Mutations in a nanobody designed against a Gilvimarinus TusA family sulfurtransferase

The starting design was a 124-residue nanobody (VHH) that sat against a mostly helical face of a sulfurtransferase TusA family protein from Gilvimarinus, held mainly by its CDR2 loop. All structures and binding outcomes described here are computer predictions, not measurements.

Target sequence: MTKIDPSSSLPSATLVDARQLRCPMPLLRAKQAMRPLAVGDQIEVRATDAGSVRDFHAYVQLAGHQMIEFIDMGDEYVYLIEKGGAV

Starting nanobody sequence: QVQLVESGGGLVQAGGSLRLSCAASERTSSIVTMGWFRQAPGKEREFVAAILLDLPYTDYADSVKGRFTISRDNNKNTISLQMNSLKPEDTAVYYCAASEKEGYSTSEDFFDHWGQGTQVTVSS

Co-folded model of the target and the binder:
Amino acid sequence: MTKIDPSSSLPSATLVDARQLRCPMPLLRAKQAMRPLAVGDQIEVRATDAGSVRDFHAYVQLAGHQMIEFIDMGDEYVYLIEKGGAV
Amino acid sequence: QVQLVESGGGLVQAGGSLRLSCAASERTSSIVTMGWFRQAPGKEREFVAAILLDLPYTDYADSVKGRFTISRDNNKNTISLQMNSLKPEDTAVYYCAASEKEGYSTSEDFFDHWGQGTQVTVSS
């Protein structure tokens, strides 16, 4: 059973495609996707920039979100992030 | 309407340090990016540093990397520029700038709001 599934029905993760983007564009896309979500909703970010690993771990701490899962697939990184309360 | 007020400029000896501050008005929730530009006599205004207010991203001009640090105050709508190891070449009027635009650029056109500037003079 895959924890990261774009077709998941409950709770659905909003897909954020940030592949082939360089810093800070993956962060900006993730922030934009989080804006309309409620606390407890999730995004799934896909990125290829290796710097995104440090960036997304820092982002979840700064924003008060939670990193539910991080997967290093070699040529791609996947972040499952749950929206937390406001900072 | 956003208003930016710089402070902290002055005269300092080469090798010294200064800390600039920029306070933004109550409309900072619409501001995405803040930064610093500078203009030396007879030169065009140039990018110095920027910070994304809600994201862990800072950027610096090559000429100031390792010497200058941009930061924000979590309790107030204020950013700071810590300037260490100052050189005569750093002498300029320093401007605070802010953008409400999504995306990111170091171009002057990206920034929507500008302060009045604060003079920094580094003597040898």

Residues are numbered sequentially along each chain, not by an antibody scheme. In CDR2, Leu52 packed against target Pro24 and Leu28, and Asp54 formed a salt bridge with target Lys31. Binder Leu55 lay against target Leu27, Leu28, Lys31 and Tyr59, and binder Pro56 against target Leu27, Ala58, Tyr59 and Leu62. Binder Tyr57 covered the target's loop residues Cys23 and Pro24, and Tyr104 of CDR3 also rested on that proline. Each mutant was made from, and compared with, the best design up to that point, called the parent.

D54L/L55F was predicted to destabilize the complex severely, and no reliable binding pose was found. Leucine at binder position 54 could not pair with the charge of target Lys31, while phenylalanine put a rigid ring where Leu55 had fitted among target Leu27, Leu28, Lys31 and Tyr59. Either mutation could have been responsible.

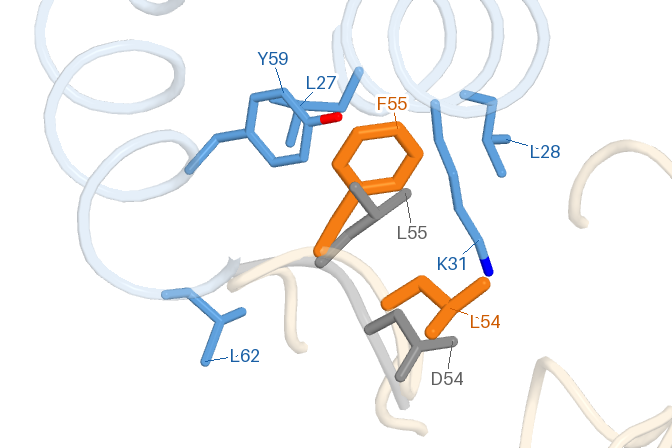
D54L/L55F laid onto the parent's pose near target Leu27, Leu28, Lys31, Tyr59 and Leu62, with old side chains gray, new ones orange and target residues blue. Each close-up shows one of several predicted models, with close polar atoms joined by dashes; the text follows the consensus of the predictions, so the two can differ.

L53I/S105D was predicted to boost binding and became the parent. Binder Leu53 had made no consistent contact, whereas Ile53 formed a backbone hydrogen bond to target Lys31. The β-branched side chain may have favored a loop conformation suited to that bond. Binder position 105 had no stable contact before or after, but the two mutations were not tested separately.

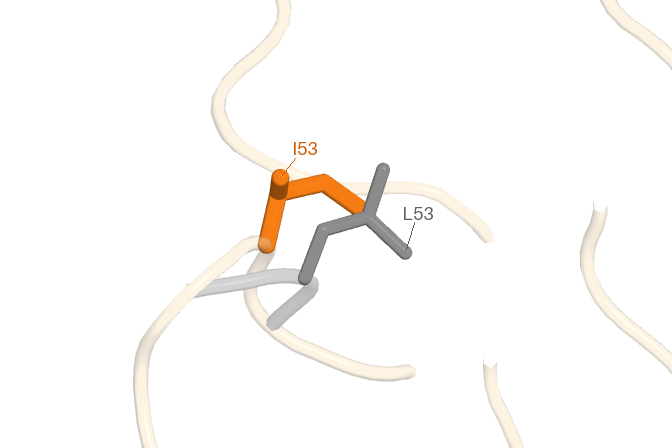
The binder's L53I mutation, with no target residue near enough to be drawn.

D54V on its own was predicted to diminish binding sharply, leaving no dependable pose. Valine removed the carboxylate that had paired with target Lys31. Both mutants with a hydrophobic residue here had fared badly, suggesting that the lysine needed a charged or polar partner, although aspartate may also have helped to shape the CDR2 turn.

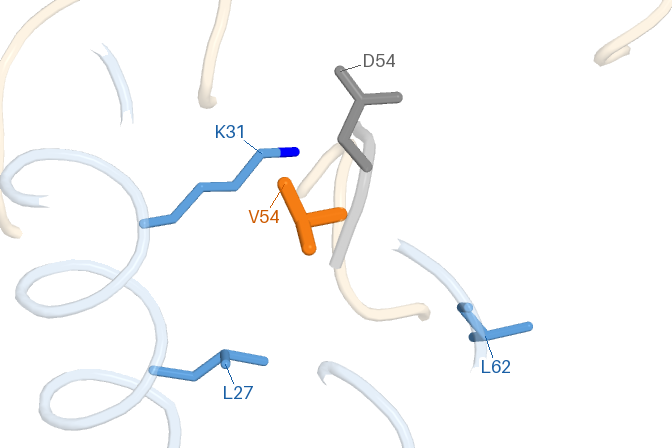
D54V in the binder, beside target Leu27, Lys31 and Leu62.

With L55V, the complex was predicted to be destabilized. Binder Val55 still met target Leu27, Lys31 and Tyr59 but no longer reached Leu28. Valine is one carbon shorter than leucine, so it probably filled this largely nonpolar patch less completely.

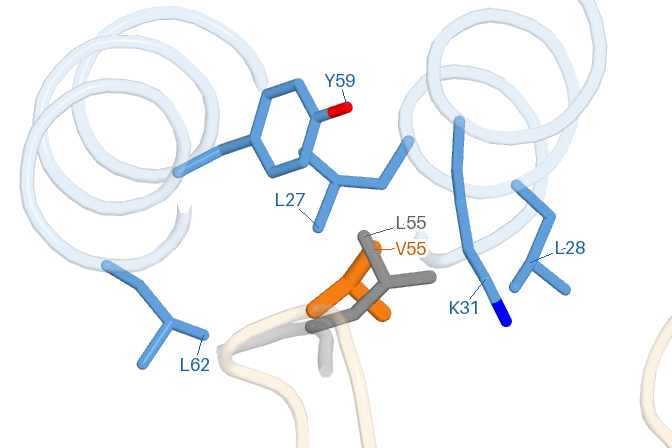
L55V in the binder, among target Leu27, Leu28, Lys31, Tyr59 and Leu62.

D109S was predicted to stabilize the complex and was carried forward. Neither aspartate nor serine at this CDR3 position touched the target consistently, so the contacts did not explain the gain. Removing a charge from an acidic loop might have altered its conformation.

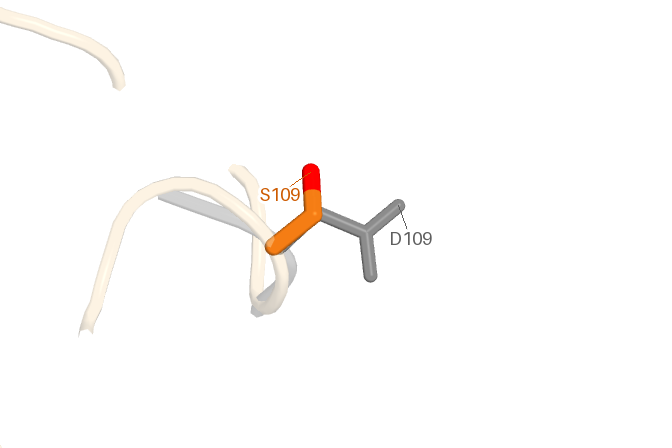
The binder's D109S mutation, with no target residue close enough to appear.

For I53V/Y57M, the prediction was a large loss of binding, with no credible pose. Valine shortened the binder residue whose backbone had bonded to target Lys31, and methionine replaced the ring that had covered target Cys23 and Pro24. Aromatic rings stack well against proline, so the loss of Tyr57 was a plausible cause, though I53V could have contributed.

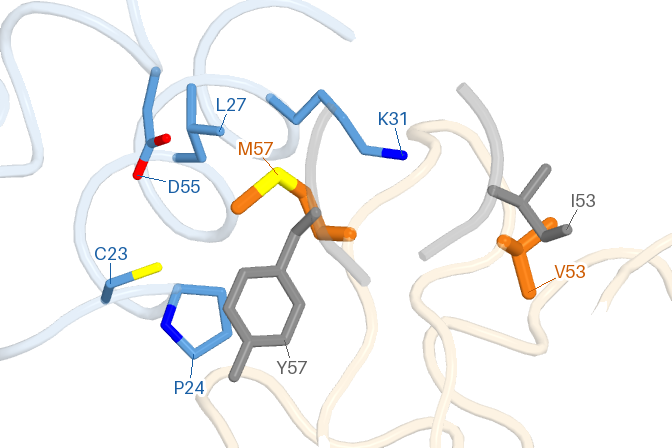
I53V/Y57M in the binder, with target Cys23, Pro24, Leu27, Lys31 and Asp55.

E102Y/Y104I was predicted to destabilize the complex greatly, and the nanobody could not be placed with confidence. In the parent, Glu102 had only grazed target Gln32, while Tyr104 had packed against target Pro24. Isoleucine may have been a poor substitute for a flat ring over proline, or tyrosine may have been too bulky at position 102.

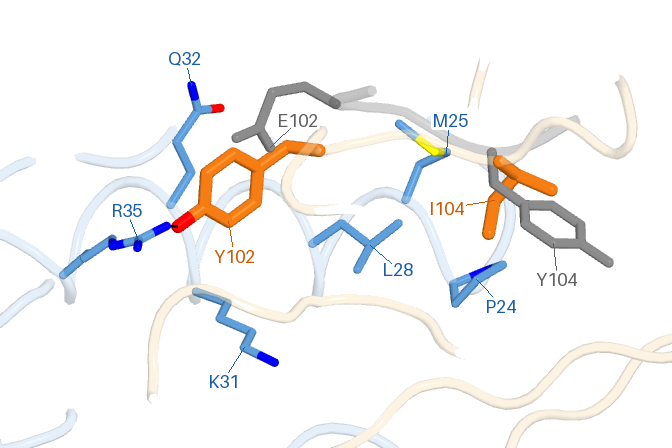
E102Y/Y104I in the binder, with target Pro24, Met25, Leu28, Lys31, Gln32 and Arg35.

Binding was predicted to diminish steeply with P56W/E102A, which gave no trustworthy pose. Binder Pro56 had nestled among target Leu27, Ala58, Tyr59 and Leu62, and tryptophan is both much larger and unable to restrain the backbone as proline does. That seemed a likelier cause than losing the faint contact of binder Glu102 with target Gln32, but the pair left the question open.

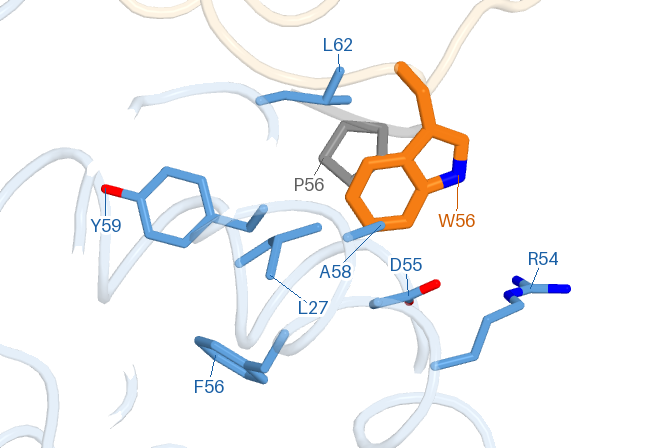
P56W in the binder, with target Leu27, Arg54, Asp55, Phe56, Ala58, Tyr59 and Leu62.

The single mutation P56D was predicted to destabilize the complex severely, again without a reliable pose. In the parent's arrangement, it would have placed a carboxylate in a nonpolar hollow near the target's own Asp55. Aspartate is small, so bulk alone could not account for the sensitivity of this position; proline's nonpolar surface and rigidity probably both mattered.

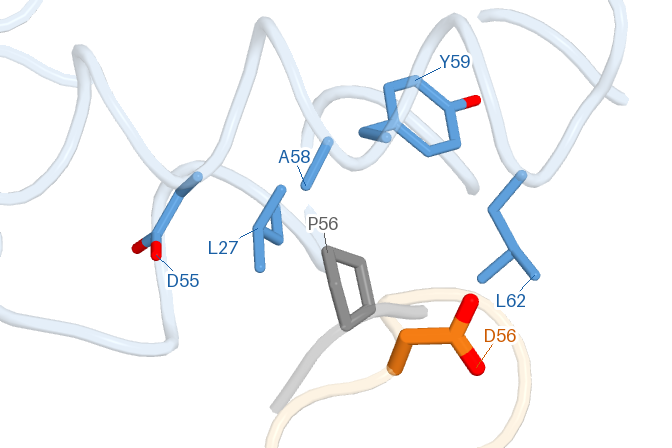
The binder's P56D laid onto the parent's pose, near target Leu27, Asp55, Ala58, Tyr59 and Leu62.

Y57M/Y104V was predicted to diminish binding drastically, and no convincing pose emerged. It removed both binder rings that had rested on target Pro24, including the one that also covered Cys23. The result was consistent with a preference for aromatic surfaces over this target loop, without showing which tyrosine mattered more.

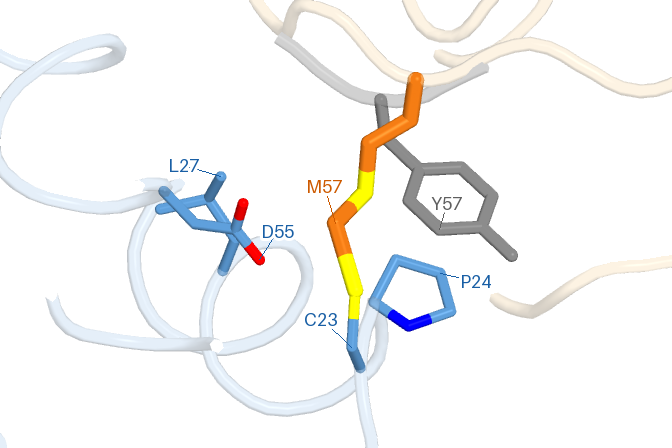
Y57M in the binder, next to target Cys23, Pro24, Leu27 and Asp55.

L55W/Y57L was predicted to be strongly destabilizing and yielded no well-defined complex. Tryptophan may have overfilled the space that binder Leu55 had occupied among target Leu27, Leu28, Lys31 and Tyr59. At the same time, leucine took away the ring over target Cys23 and Pro24, so the loss could not be assigned to one position.

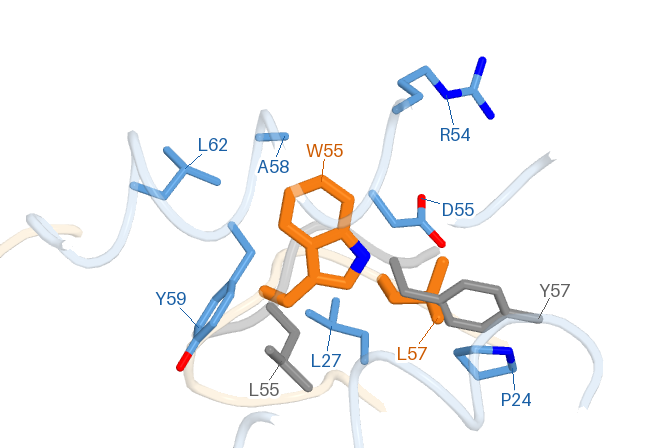
L55W/Y57L in the binder, with target Pro24, Leu27, Arg54, Asp55, Ala58, Tyr59 and Leu62.

L52I was predicted to diminish binding. Binder Ile52 packed against target Pro24 and Leu28 just as leucine had, so no lost contact accounted for the result. Moving the branch closer to the backbone may have worsened the fit or disturbed the start of CDR2.

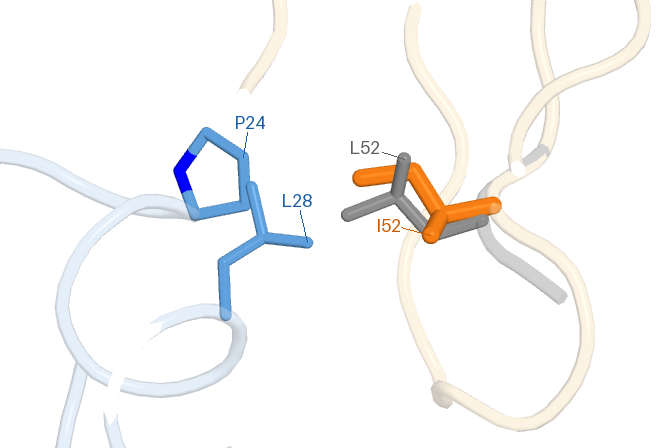
L52I in the binder, facing target Pro24 and Leu28.

E102D/G103E was predicted to stabilize the complex, and this mutant became the parent. Where binder Glu102 had merely brushed target Gln32, Asp102 formed a hydrogen bond to it and packed against it. The shorter side chain may have held its carboxylate in a better position for the glutamine. Binder Glu103, like the glycine before it, only skimmed target Met25 and Leu28. The contacts thus pointed to Asp102, although its effect was not isolated.

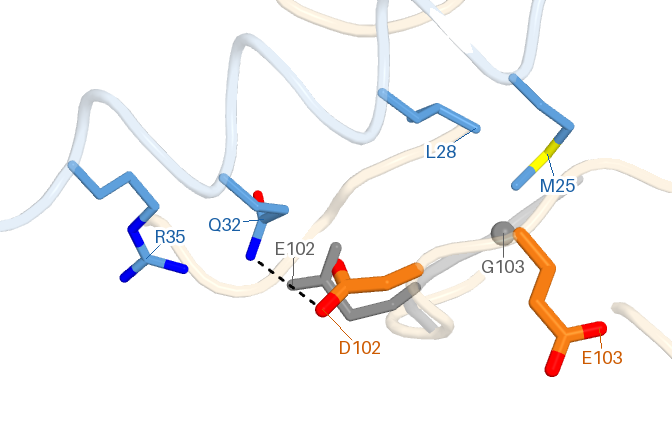
E102D/G103E in the binder, with target Met25, Leu28, Gln32 and Arg35.

S29Q/E103V was predicted to leave binding essentially unchanged, and the parent was retained. In CDR1, Gln29 lightly touched target Arg35, whereas serine had made no lasting contact. Binder Val103 packed against target Met25 but gave up the glancing contact with Leu28. Together, these changes at the edge of the interface brought no net benefit.

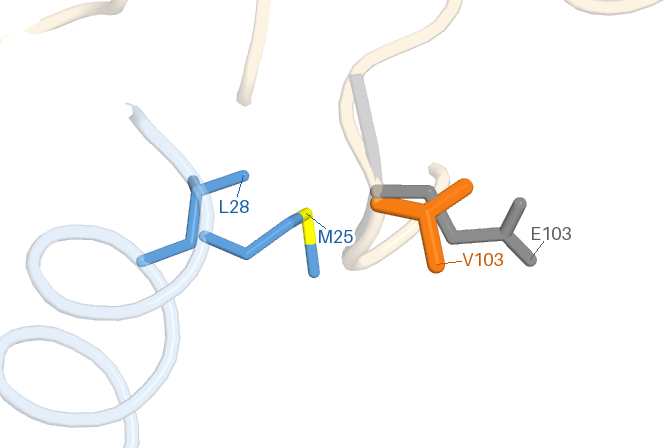
E103V in the binder, beside target Met25 and Leu28.

With E103D, the predicted stability of the complex stayed about the same, and the mutation was not kept. Binder Asp103 grazed target Met25 and Leu28 as glutamate had. The neighboring Asp102 lost its packing against target Gln32 at no evident cost, which suggested that this packing was not essential.

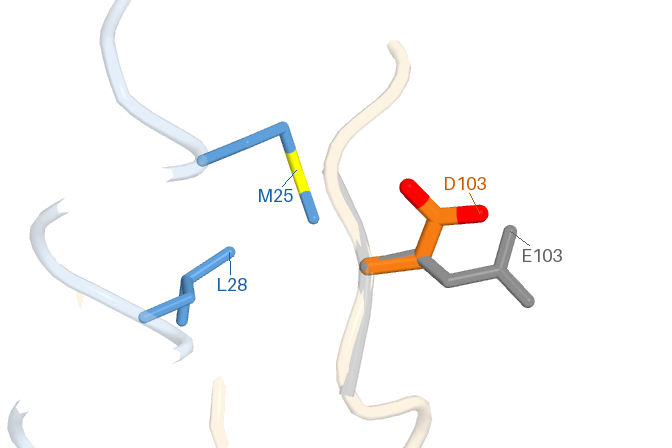
E103D in the binder, beside target Met25 and Leu28.

P56V/Y57F was predicted to diminish binding greatly, although a pose was still obtained. Binder Phe57 preserved the packing against target Cys23 and Pro24, but Val56 touched only target Ala58, having lost Leu27, Tyr59 and Leu62. This implicated the loss of proline, whose ring even a small nonpolar residue apparently could not mimic. A role for the missing tyrosine hydroxyl was not excluded.

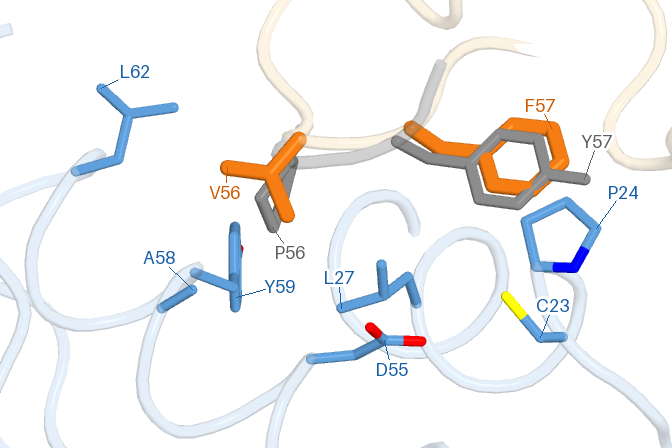
P56V/Y57F in the binder, with target Cys23, Pro24, Leu27, Asp55, Ala58, Tyr59 and Leu62.

The best design overall carried L53I/E102D/G103E/S105D/D109S. It had a confidently modelled interface and was predicted to bind far better than the starting nanobody. It kept the original hydrophobic packing and added the bonds from Ile53 to target Lys31 and from Asp102 to target Gln32. Asp54 remained, although its salt bridge was not among this design's steady contacts.

Final nanobody sequence: QVQLVESGGGLVQAGGSLRLSCAASERTSSIVTMGWFRQAPGKEREFVAAILIDLPYTDYADSVKGRFTISRDNNKNTISLQMNSLKPEDTAVYYCAASEKDEYDTSESFFDHWGQGTQVTVSS

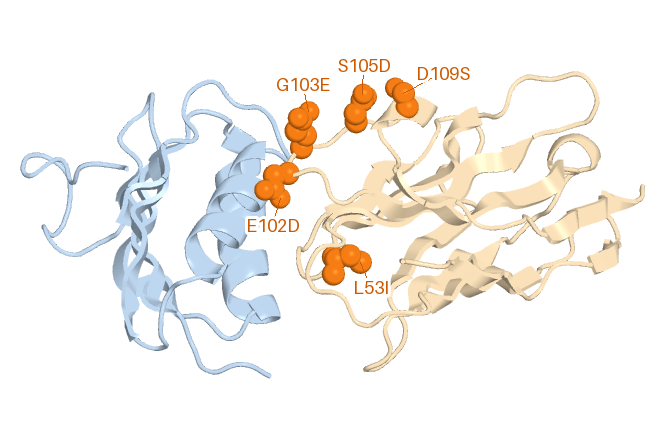
The whole final complex, with the target pale blue, the binder pale orange and side chains that differ from the start shown as orange spheres.

The predictions favored a closely fitted nonpolar CDR2 on this target: leucine at binder position 52 against target Pro24 and Leu28, leucine at 55 spanning target Leu27, Leu28, Lys31 and Tyr59, and proline at 56 among target Leu27, Ala58, Tyr59 and Leu62. They also favored keeping the tyrosines at binder positions 57 and 104 over target Pro24, although neither was mutated alone. Around this core, the preferred design had Asp54 and the backbone of Ile53 near target Lys31, and a short acidic side chain at 102 for target Gln32. Binder position 103 tolerated glutamate, aspartate and, alongside S29Q, valine, while serine was preferred to aspartate at 109 for reasons the contacts did not reveal. The predictions argued against hydrophobic residues at binder position 54, β-branched residues at 52 or 55, and any tested replacement of Pro56. With less certainty, they also disfavored large rings at 55 and nonaromatic side chains at 57 or 104.